# A nanobody at the surface of thioredoxin

The target, thioredoxin: MVLAITDQTFEEEVLKSTQPVLVDLWAPWCGPCRMVGPIIESLSEKNKGKFKFCKLNVDENQRIASSYNIMSIPTLMFFKDSKVVDMVVGAVPEEALQQKIDSLLS

The starting nanobody, numbered sequentially along its chain: QVQLQESGGGLVQAGGSLRLSCAASGRNYRIEGMGWYRQAPGKERELVATIIRSGSATYADSVRGRFTIARDNAKNTVYLQMNSLNPEDTAVYYCNAGVRGKSAPYVLLYWGQGTQVTVSS

Folding the sequences together gives this model.
Amino acid sequence: MVLAITDQTFEEEVLKSTQPVLVDLWAPWCGPCRMVGPIIESLSEKNKGKFKFCKLNVDENQRIASSYNIMSIPTLMFFKDSKVVDMVVGAVPEEALQQKIDSLLS
Amino acid sequence: QVQLQESGGGLVQAGGSLRLSCAASGRNYRIEGMGWYRQAPGKERELVATIIRSGSATYADSVRGRFTIARDNAKNTVYLQMNSLNPEDTAVYYCNAGVRGKSAPYVLLYWGQGTQVTVSS
């Protein structure tokens, strides 16, 4: 299950998370973002209990996107221990994202 | 490769109207969506309105019914018609566009430099 977060909930849901977090930065009008959505949902089921999955609509949540200098979408940010530890830009295959998840769980 | 040029800002009395324009220039790109955002002094930048390629528009609740976003395909320009302005609409208004290259798996976000709108009571 992918949790929709906002500028106001980001600290609690992402930075204070005890699990590693993937944050999907997206917008409704973004074609490639719509290709990534189902992939992130699938990954959230496969990694339930081990990894947290969030999405942030950048149209409605400008503070987080600006503070991380986001210049393209979709952007997938990986957080661990309150820090960004990896970023992926663009629609990529599920297997590529699972490999990054696996490396962060080890 | 894409440049956004805003125009149409200025000073207007409460109850008045302004029309903002944002012209996109450049070649070999597709605009997936455009929007207007605003930032008042001491506040965070907020969404005002968006419009996608199909012409479908979305508005913030605070401007619904008063503002209209529209496209002029011949001029590659997006407009924000602002009616019934009140002092709370005072802000710098920014044009934003999401631009996709052919077959790119992502959209690049471009911002204009902003145009000041000031509504006096």
């Amino acid at each position: 299950m992918v949790l929709a977060i906002t500028d106001q909930t980001f600290e609690e849901e992402v930075l204070k998370s005890t699990q590693p977090v993937l944050v999907d930065l997206w917008a409704p009008w973004c074609g490639p973002c719509r290709m990534v959505g189902p992939i992130i949902e699938s990954l959230s089921e496969k990694n339930k209990g081990k990894f947290k999955f969030c999405k942030l609509n950048v149209d409605e949540n400008q503070r987080i996107a600006s503070s991380y200098n986001i210049m393209s979408i979709p952007t997938l940010m990986f957080f661990k221990d309150s820090k960004v530890v990896d970023m992926v830009v663009g629609a990529v295959p599920e297997e590529a994202l699972q490999q990054k998840i696996d490396s962060l769980l080890s | 490769q894409v440049q956004l040029q805003e125009s149409g800002g200025g000073l207007v009395q409460a109850g008045g109207s302004l029309r903002l324009s944002c012209a996109a220039s450049g070649r070999n790109y597709r605009i997936e969506g455009m929007g207007w955002y605003r930032q008042a002094p001491g506040k965070e930048r907020e969404l005002v309105a968006t419009i996608i390629r199909s012409g479908s528009a979305t508005y913030a609740d605070s401007v619904r019914g008063r503002f209209t976003i529209a496209r002029d395909n011949a001029k590659n320009t997006v407009y924000l018609q602002m009616n019934s302005l009140n002092p709370e609409d005072t802000a710098v208004y920014y044009c934003n566009a999401g631009v996709r290259g052919k077959s790119a798996p992502y959209v690049l976000l471009y911002w204009g430099q902003g145009t000041q709108v000031t509504v006096s009571s």

All structures and effects on binding described here came from a prediction model, not from laboratory measurement.

## CDR3 along the target's loops

The first variant, R100->Y/V107->Q in the nanobody's CDR3, was far less likely to bind than the starting design, by the model. R100 had rested on target P32, while V107 had packed against target W29, C30 and P32 and made a backbone hydrogen bond to target I73. The variant had no reliable pose. A polar glutamine may suit that nonpolar patch poorly, though the two swaps could not be separated.

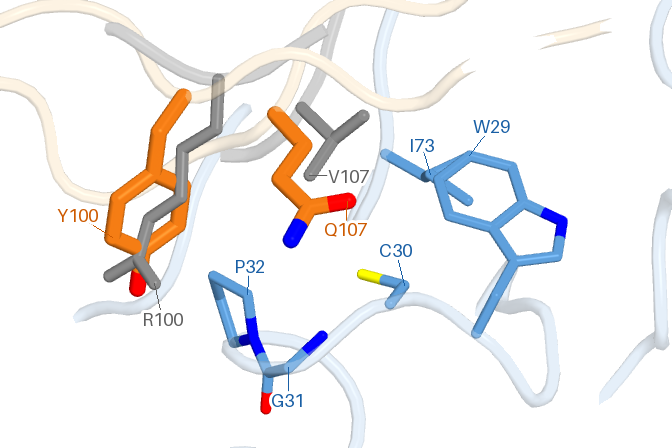
V107->Q and R100->Y near target W29, C30, P32 and I73, with old side chains gray, new ones orange and target residues blue. The close-ups each come from a single predicted structure, whose polar contacts are dashed; the text follows the consensus of the predictions, so the two can differ.

With G98->L/L109->V, also in CDR3, the predicted chance of binding fell steeply, and the model could not place the nanobody with confidence. G98 had only grazed target W29, whereas L109 had packed on target W29, M71 and I73, its backbone bonded to M71. Leucine may have crowded position 98, or valine may have been too short at 109.

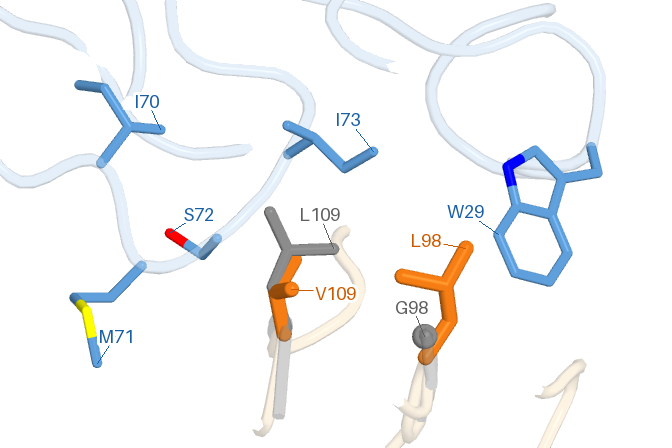
L109->V and G98->L beside target W29, M71 and I73.

The model rated the CDR3 pair K102->P/L108->R more likely to bind, and it became the working design. Position 102 had no lasting contact with the target before or after, and R108 brushed target M71 and S72 just as leucine had. The contacts did not explain the gain. Proline may have stiffened the loop, or arginine may have suited a partly exposed position.

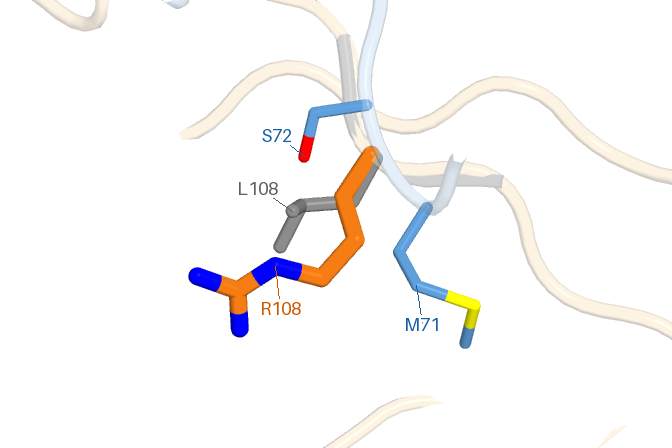
L108->R next to target M71 and S72.

## Around target W29 and P32

I52->W/G98->L left the nanobody much less likely to bind than the working design, by the model. I52, in CDR2, had packed on target W29, with the nanobody's G98 at the edge of the same ring. No dependable pose emerged. Both swaps added bulk beside one large target side chain, so crowding was a plausible cause.

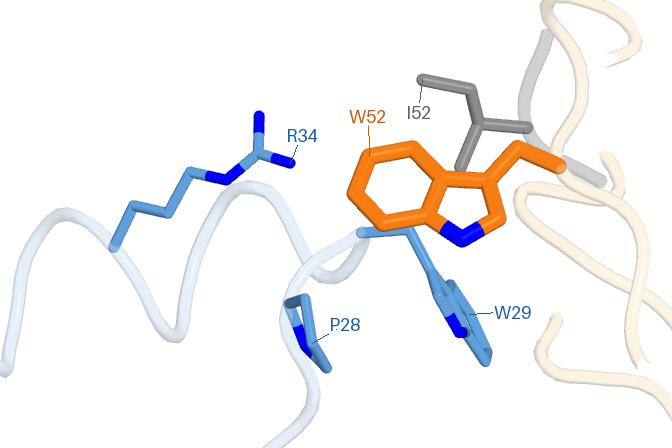
I52->W near target P28, W29 and R34.

For G33->V/V107->W, the model also found binding far less likely, and it settled on no convincing complex. G33, in CDR1, had lightly touched target W29. Tryptophan was probably too large for the space that V107 filled among target W29, C30 and P32, although the swap at 33 may have contributed.

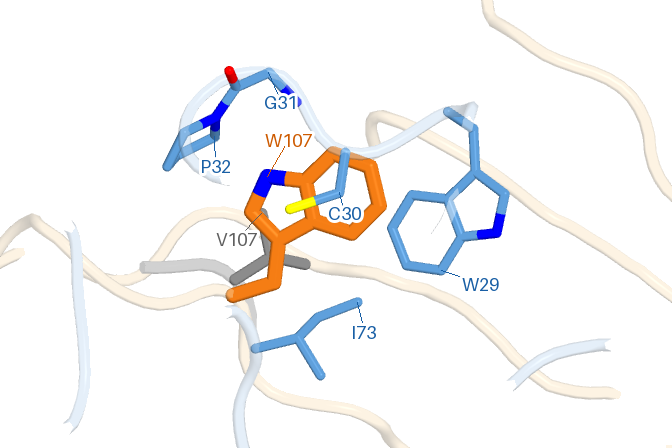
V107->W, laid onto the earlier design's pose, with target W29, C30, P32 and I73.

G98->R/Y106->K, both in CDR3, was less likely to bind, by the model. R98 packed on target W29 and formed a salt bridge with target D59. However, K106 only skimmed the surface where tyrosine had packed on target S72 and V89, and the nanobody's E32 lost its contact with W29. The lost packing may have outweighed the new charge pair.

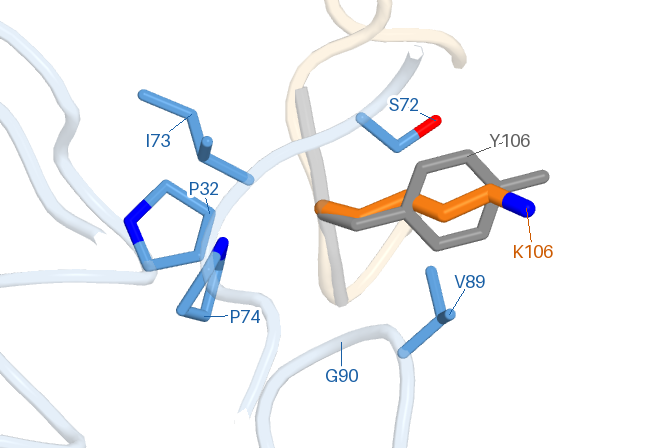
Y106->K beside target S72, V89 and G90.

The predicted likelihood of binding dropped sharply with V107->T/R108->W. T107 kept the backbone bond to target I73 and the packing on target W29, but no longer packed on target C30 or P32. W108 lay more fully against target M71 and S72, and the nanobody's E32 gained a hydrogen bond to the backbone of target G31. Threonine is shaped like valine with a hydroxyl in place of a methyl, so the result suggested that 107 needed to be nonpolar, unless the tryptophan was responsible.

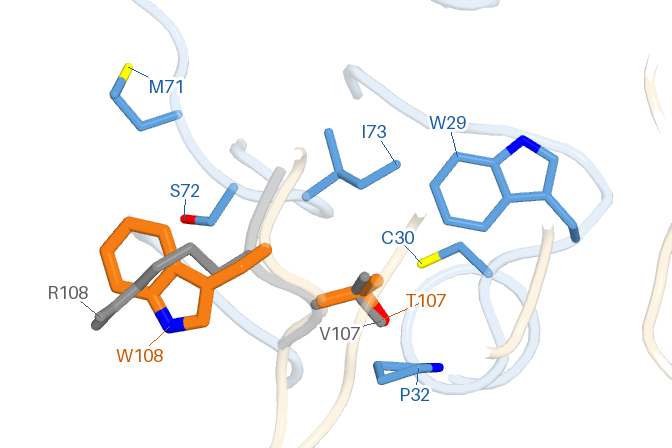
V107->T and R108->W against target W29, C30, P32, M71, S72 and I73.

G33->E/V107->P came out far less likely to bind in the model, with no trustworthy pose. Proline lacks a backbone NH and restricts the chain, which could have disrupted the hydrogen bonding between V107 and target I73. Glutamate also put a negative charge where glycine had grazed target W29, possibly too near target D59.

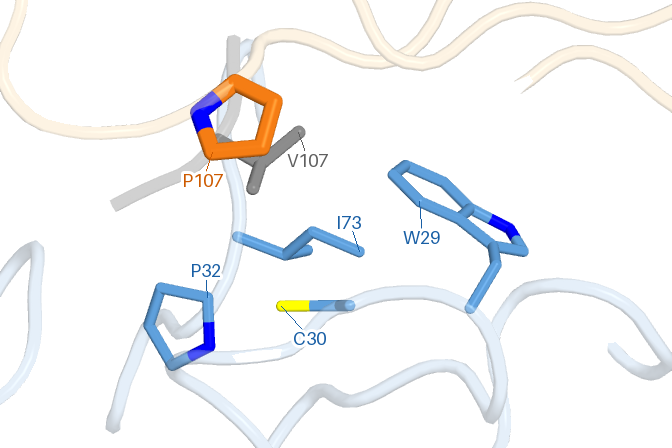
V107->P among target W29, C30, P32 and I73.

## CDR3 from target M71 to A91

I52->V/Y106->Q was about as likely to bind as the working design, by the model, and was not kept. V52 still packed on target W29, Q106 packed on target S72 and V89 as tyrosine had, and the nanobody's P105 added contact with target G90. Position 52 apparently tolerated a smaller aliphatic side chain, and 106 did not seem to need a ring.

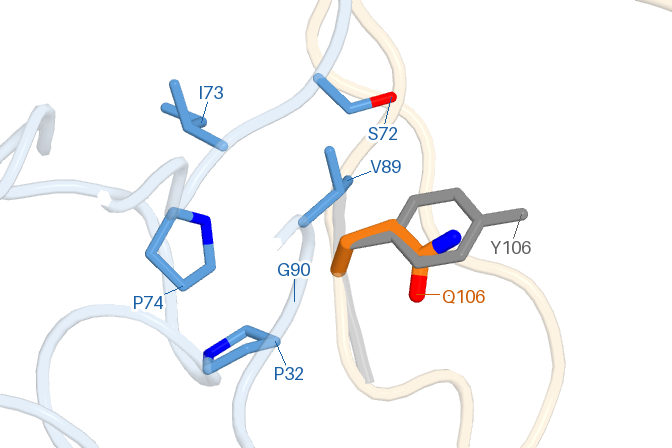
Y106->Q near target S72, V89 and G90.

The model judged Y106->L/L109->D much less likely to bind and gave it no well-defined pose. Leucine replaced the tyrosine lying on target S72 and V89, and aspartate replaced the leucine among target W29, M71 and I73. Burying a charge against nonpolar side chains is costly, which made D109 the stronger suspect.

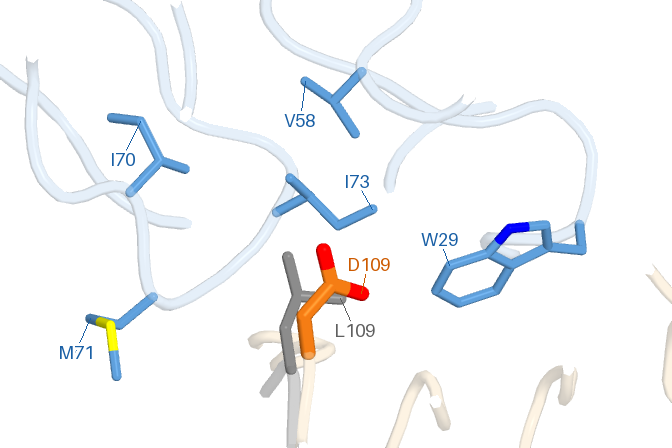
L109->D, laid onto the earlier design's pose, with target W29, M71 and I73.

E32->R/Y106->F lowered the modelled chance of binding. R32, in CDR1, packed on target W29 as glutamate had, and F106 kept the packing on target S72 and V89. The nanobody's framework E44 also ceased to sit near the like charge of target D7, which should if anything have helped. The contacts offered no reason for the decline.

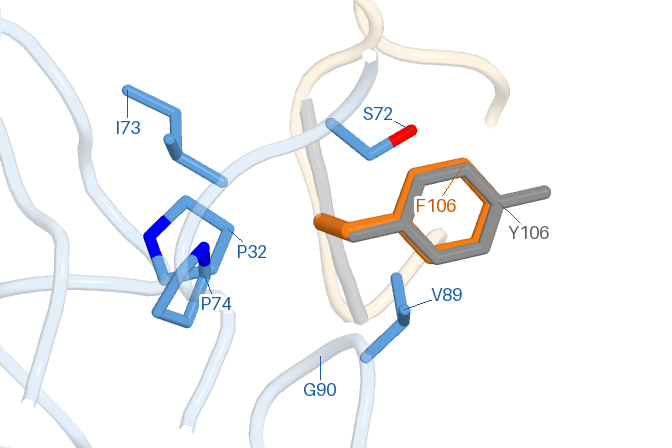
Y106->F beside target S72, V89 and G90.

With R100->F/R108->H, binding was far less likely, by the model. F100 still packed on target P32, and H108 packed on target M71 and hydrogen-bonded to its backbone and to target S72. Meanwhile the nanobody's V107 gained packing on target I73 and lost it on P32. That shift may have mattered, as might the removal of both positive charges. As with W108, closer contact at 108 came without a better prediction.

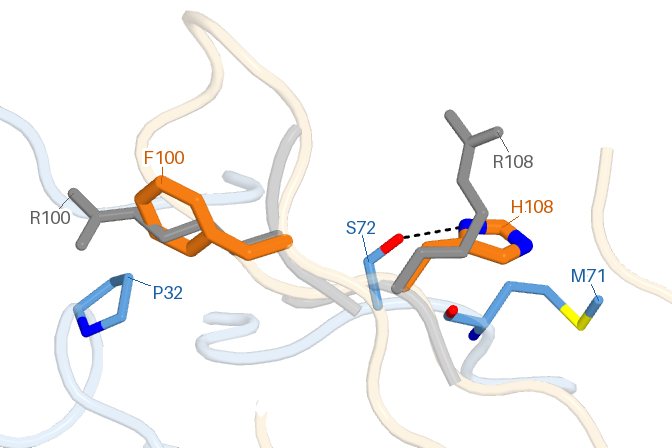
R108->H and R100->F with target P32, M71 and S72.

P105->S/L109->N, in CDR3, was much less likely to bind according to the model, which found no secure placement for it. P105 had packed on target A91 and shared a backbone hydrogen bond with it. Asparagine is close to leucine in size, but its polar amide was probably a poor match for target W29, M71 and I73. Serine's share of the loss was unknown.

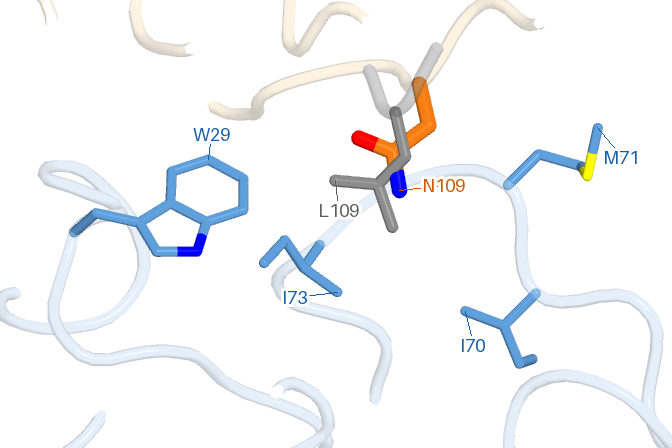
L109->N next to target W29, M71 and I73.

At the same positions, P105->G/L109->I raised the predicted likelihood of binding and became the working design. G105 kept the backbone bond to target A91 but gave up the packing there. I109 kept the backbone bond to target M71 and packed on target I73, without leucine's packing on M71 or target W29. The reduced contact did not account for the gain. Glycine may have let the loop relax, while isoleucine preserved a nonpolar side chain of leucine's size.

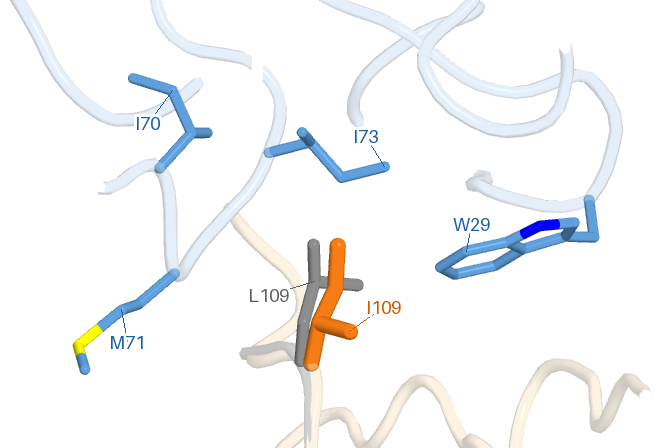
L109->I beside target W29, M71 and I73.

## The CDR loops around target W29, D59 and V89

G33->K/G105->N was more likely to bind, by the model, and was carried forward as the working design. K33 packed on target W29 and formed a salt bridge with target D59, while the nanobody's E32 lost its contact with W29. Lysine plausibly fitted because its hydrocarbon stem can lie along a ring while its charged tip reaches a carboxylate. N105 retained the backbone bond to target A91, added a hydrogen bond to that residue's backbone and packed on target G90. Either swap, or both, could have supplied the gain.

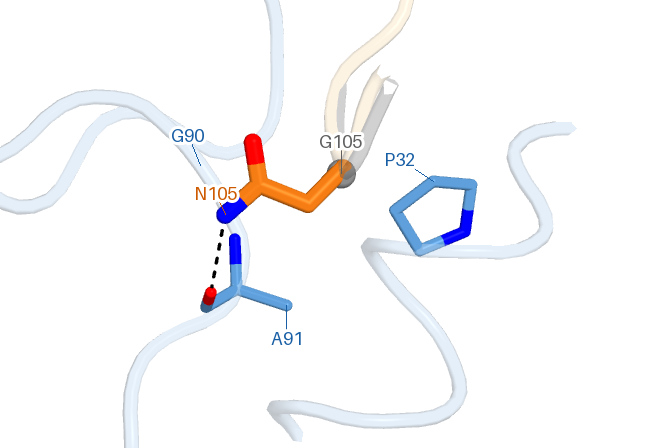
G105->N near target P32, G90 and A91.

A57->I/Y106->H left the modelled chance of binding essentially unchanged, so the working design stayed. Position 57, in CDR2, made no steady contact as either residue. H106 packed on target V89, as tyrosine had, and also on target S72. The nanobody's E32 regained target W29 and its I109 regained target M71, with no evident benefit.

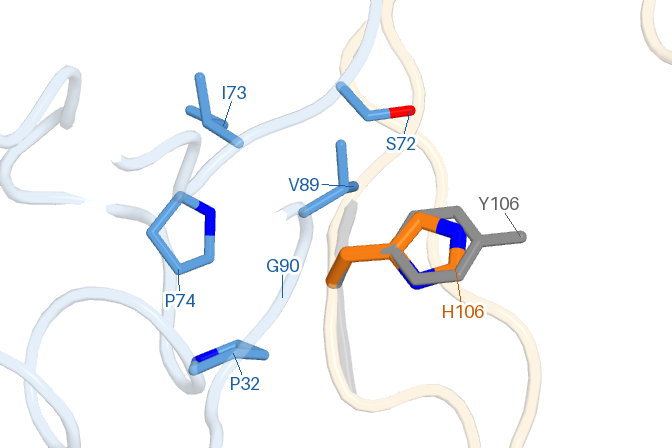
Y106->H beside target S72, V89 and G90.

By the model, G98->N/R100->T made binding far less likely. N98 packed on target W29, but T100 lost arginine's contact with target P32. The framework hydrogen bonds from Y37 to target D59 and from R45 to target Q62 disappeared. The nanobody's I109 traded packing on target I73 for target M71, and its E32 returned to W29. Such scattered changes suggested that the whole nanobody had shifted, perhaps pushed by a side chain at 98 or loosened by the shorter one at 100.

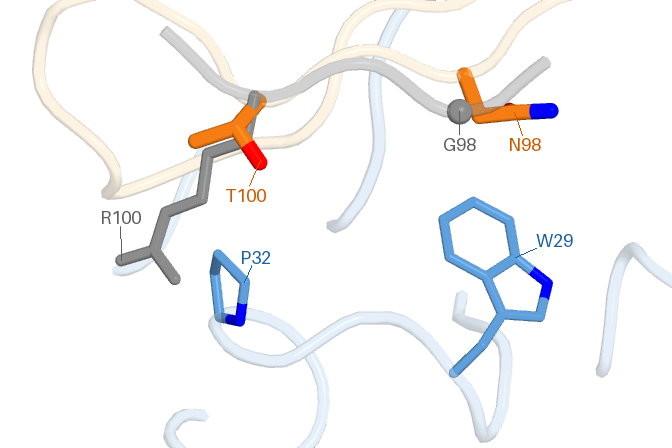
G98->N and R100->T with target W29 and P32.

G55->M/Y106->H was predicted to be neither more nor less likely to bind, and was not kept. Position 55, in CDR2, had no steady target contact before or after. H106 matched tyrosine's packing on target V89, and the nanobody's E32 again packed on target W29. Histidine once more appeared to be a neutral replacement at 106.

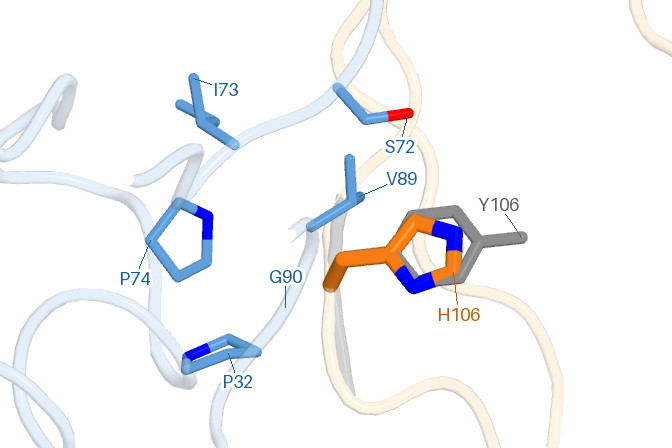
Y106->H near target S72, V89 and G90.

## The complex as a whole

The best design carried G33->K/K102->P/P105->N/L108->R/L109->I relative to the start. By the model it was far more likely to bind than the starting nanobody, and its interface was predicted with confidence.

Its sequence: QVQLQESGGGLVQAGGSLRLSCAASGRNYRIEKMGWYRQAPGKERELVATIIRSGSATYADSVRGRFTIARDNAKNTVYLQMNSLNPEDTAVYYCNAGVRGPSANYVRIYWGQGTQVTVSS

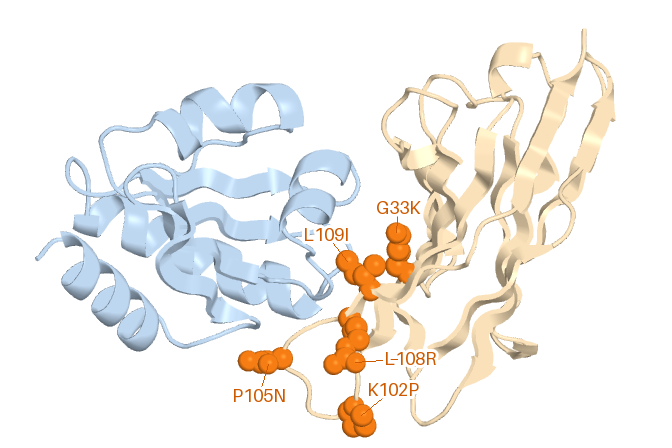
The whole final complex, with the target pale blue, the nanobody pale orange and the side chains that differ from the start as orange spheres.

Because swaps came in pairs, the preferences at single positions remain inferences. The predictions favor a CDR3 whose backbone bonds to the target's loops, from 105 to A91, 107 to I73 and 109 to M71. They favor a small nonpolar valine at 107, against target W29, C30 and P32, and isoleucine or leucine at 109, by target I73. Asparagine at 105 adds a hydrogen bond, and position 106, on target V89, accepts tyrosine, histidine or glutamine.

Around target W29, the predictions favor isoleucine or valine at 52, glycine at 98 and a lysine at 33 that reaches target D59. They also favor keeping R100 on target P32, the P102/R108 pair, and the framework contacts of Y37 with target D59, R45 and W111 with target Q62, and E44 with target R63.

The changes to avoid, by the model, are polar, bulky or proline residues at 107, polar or shorter ones at 109, added bulk at 52 or 98, aromatic rings at 108, and loss of the arginine at 100.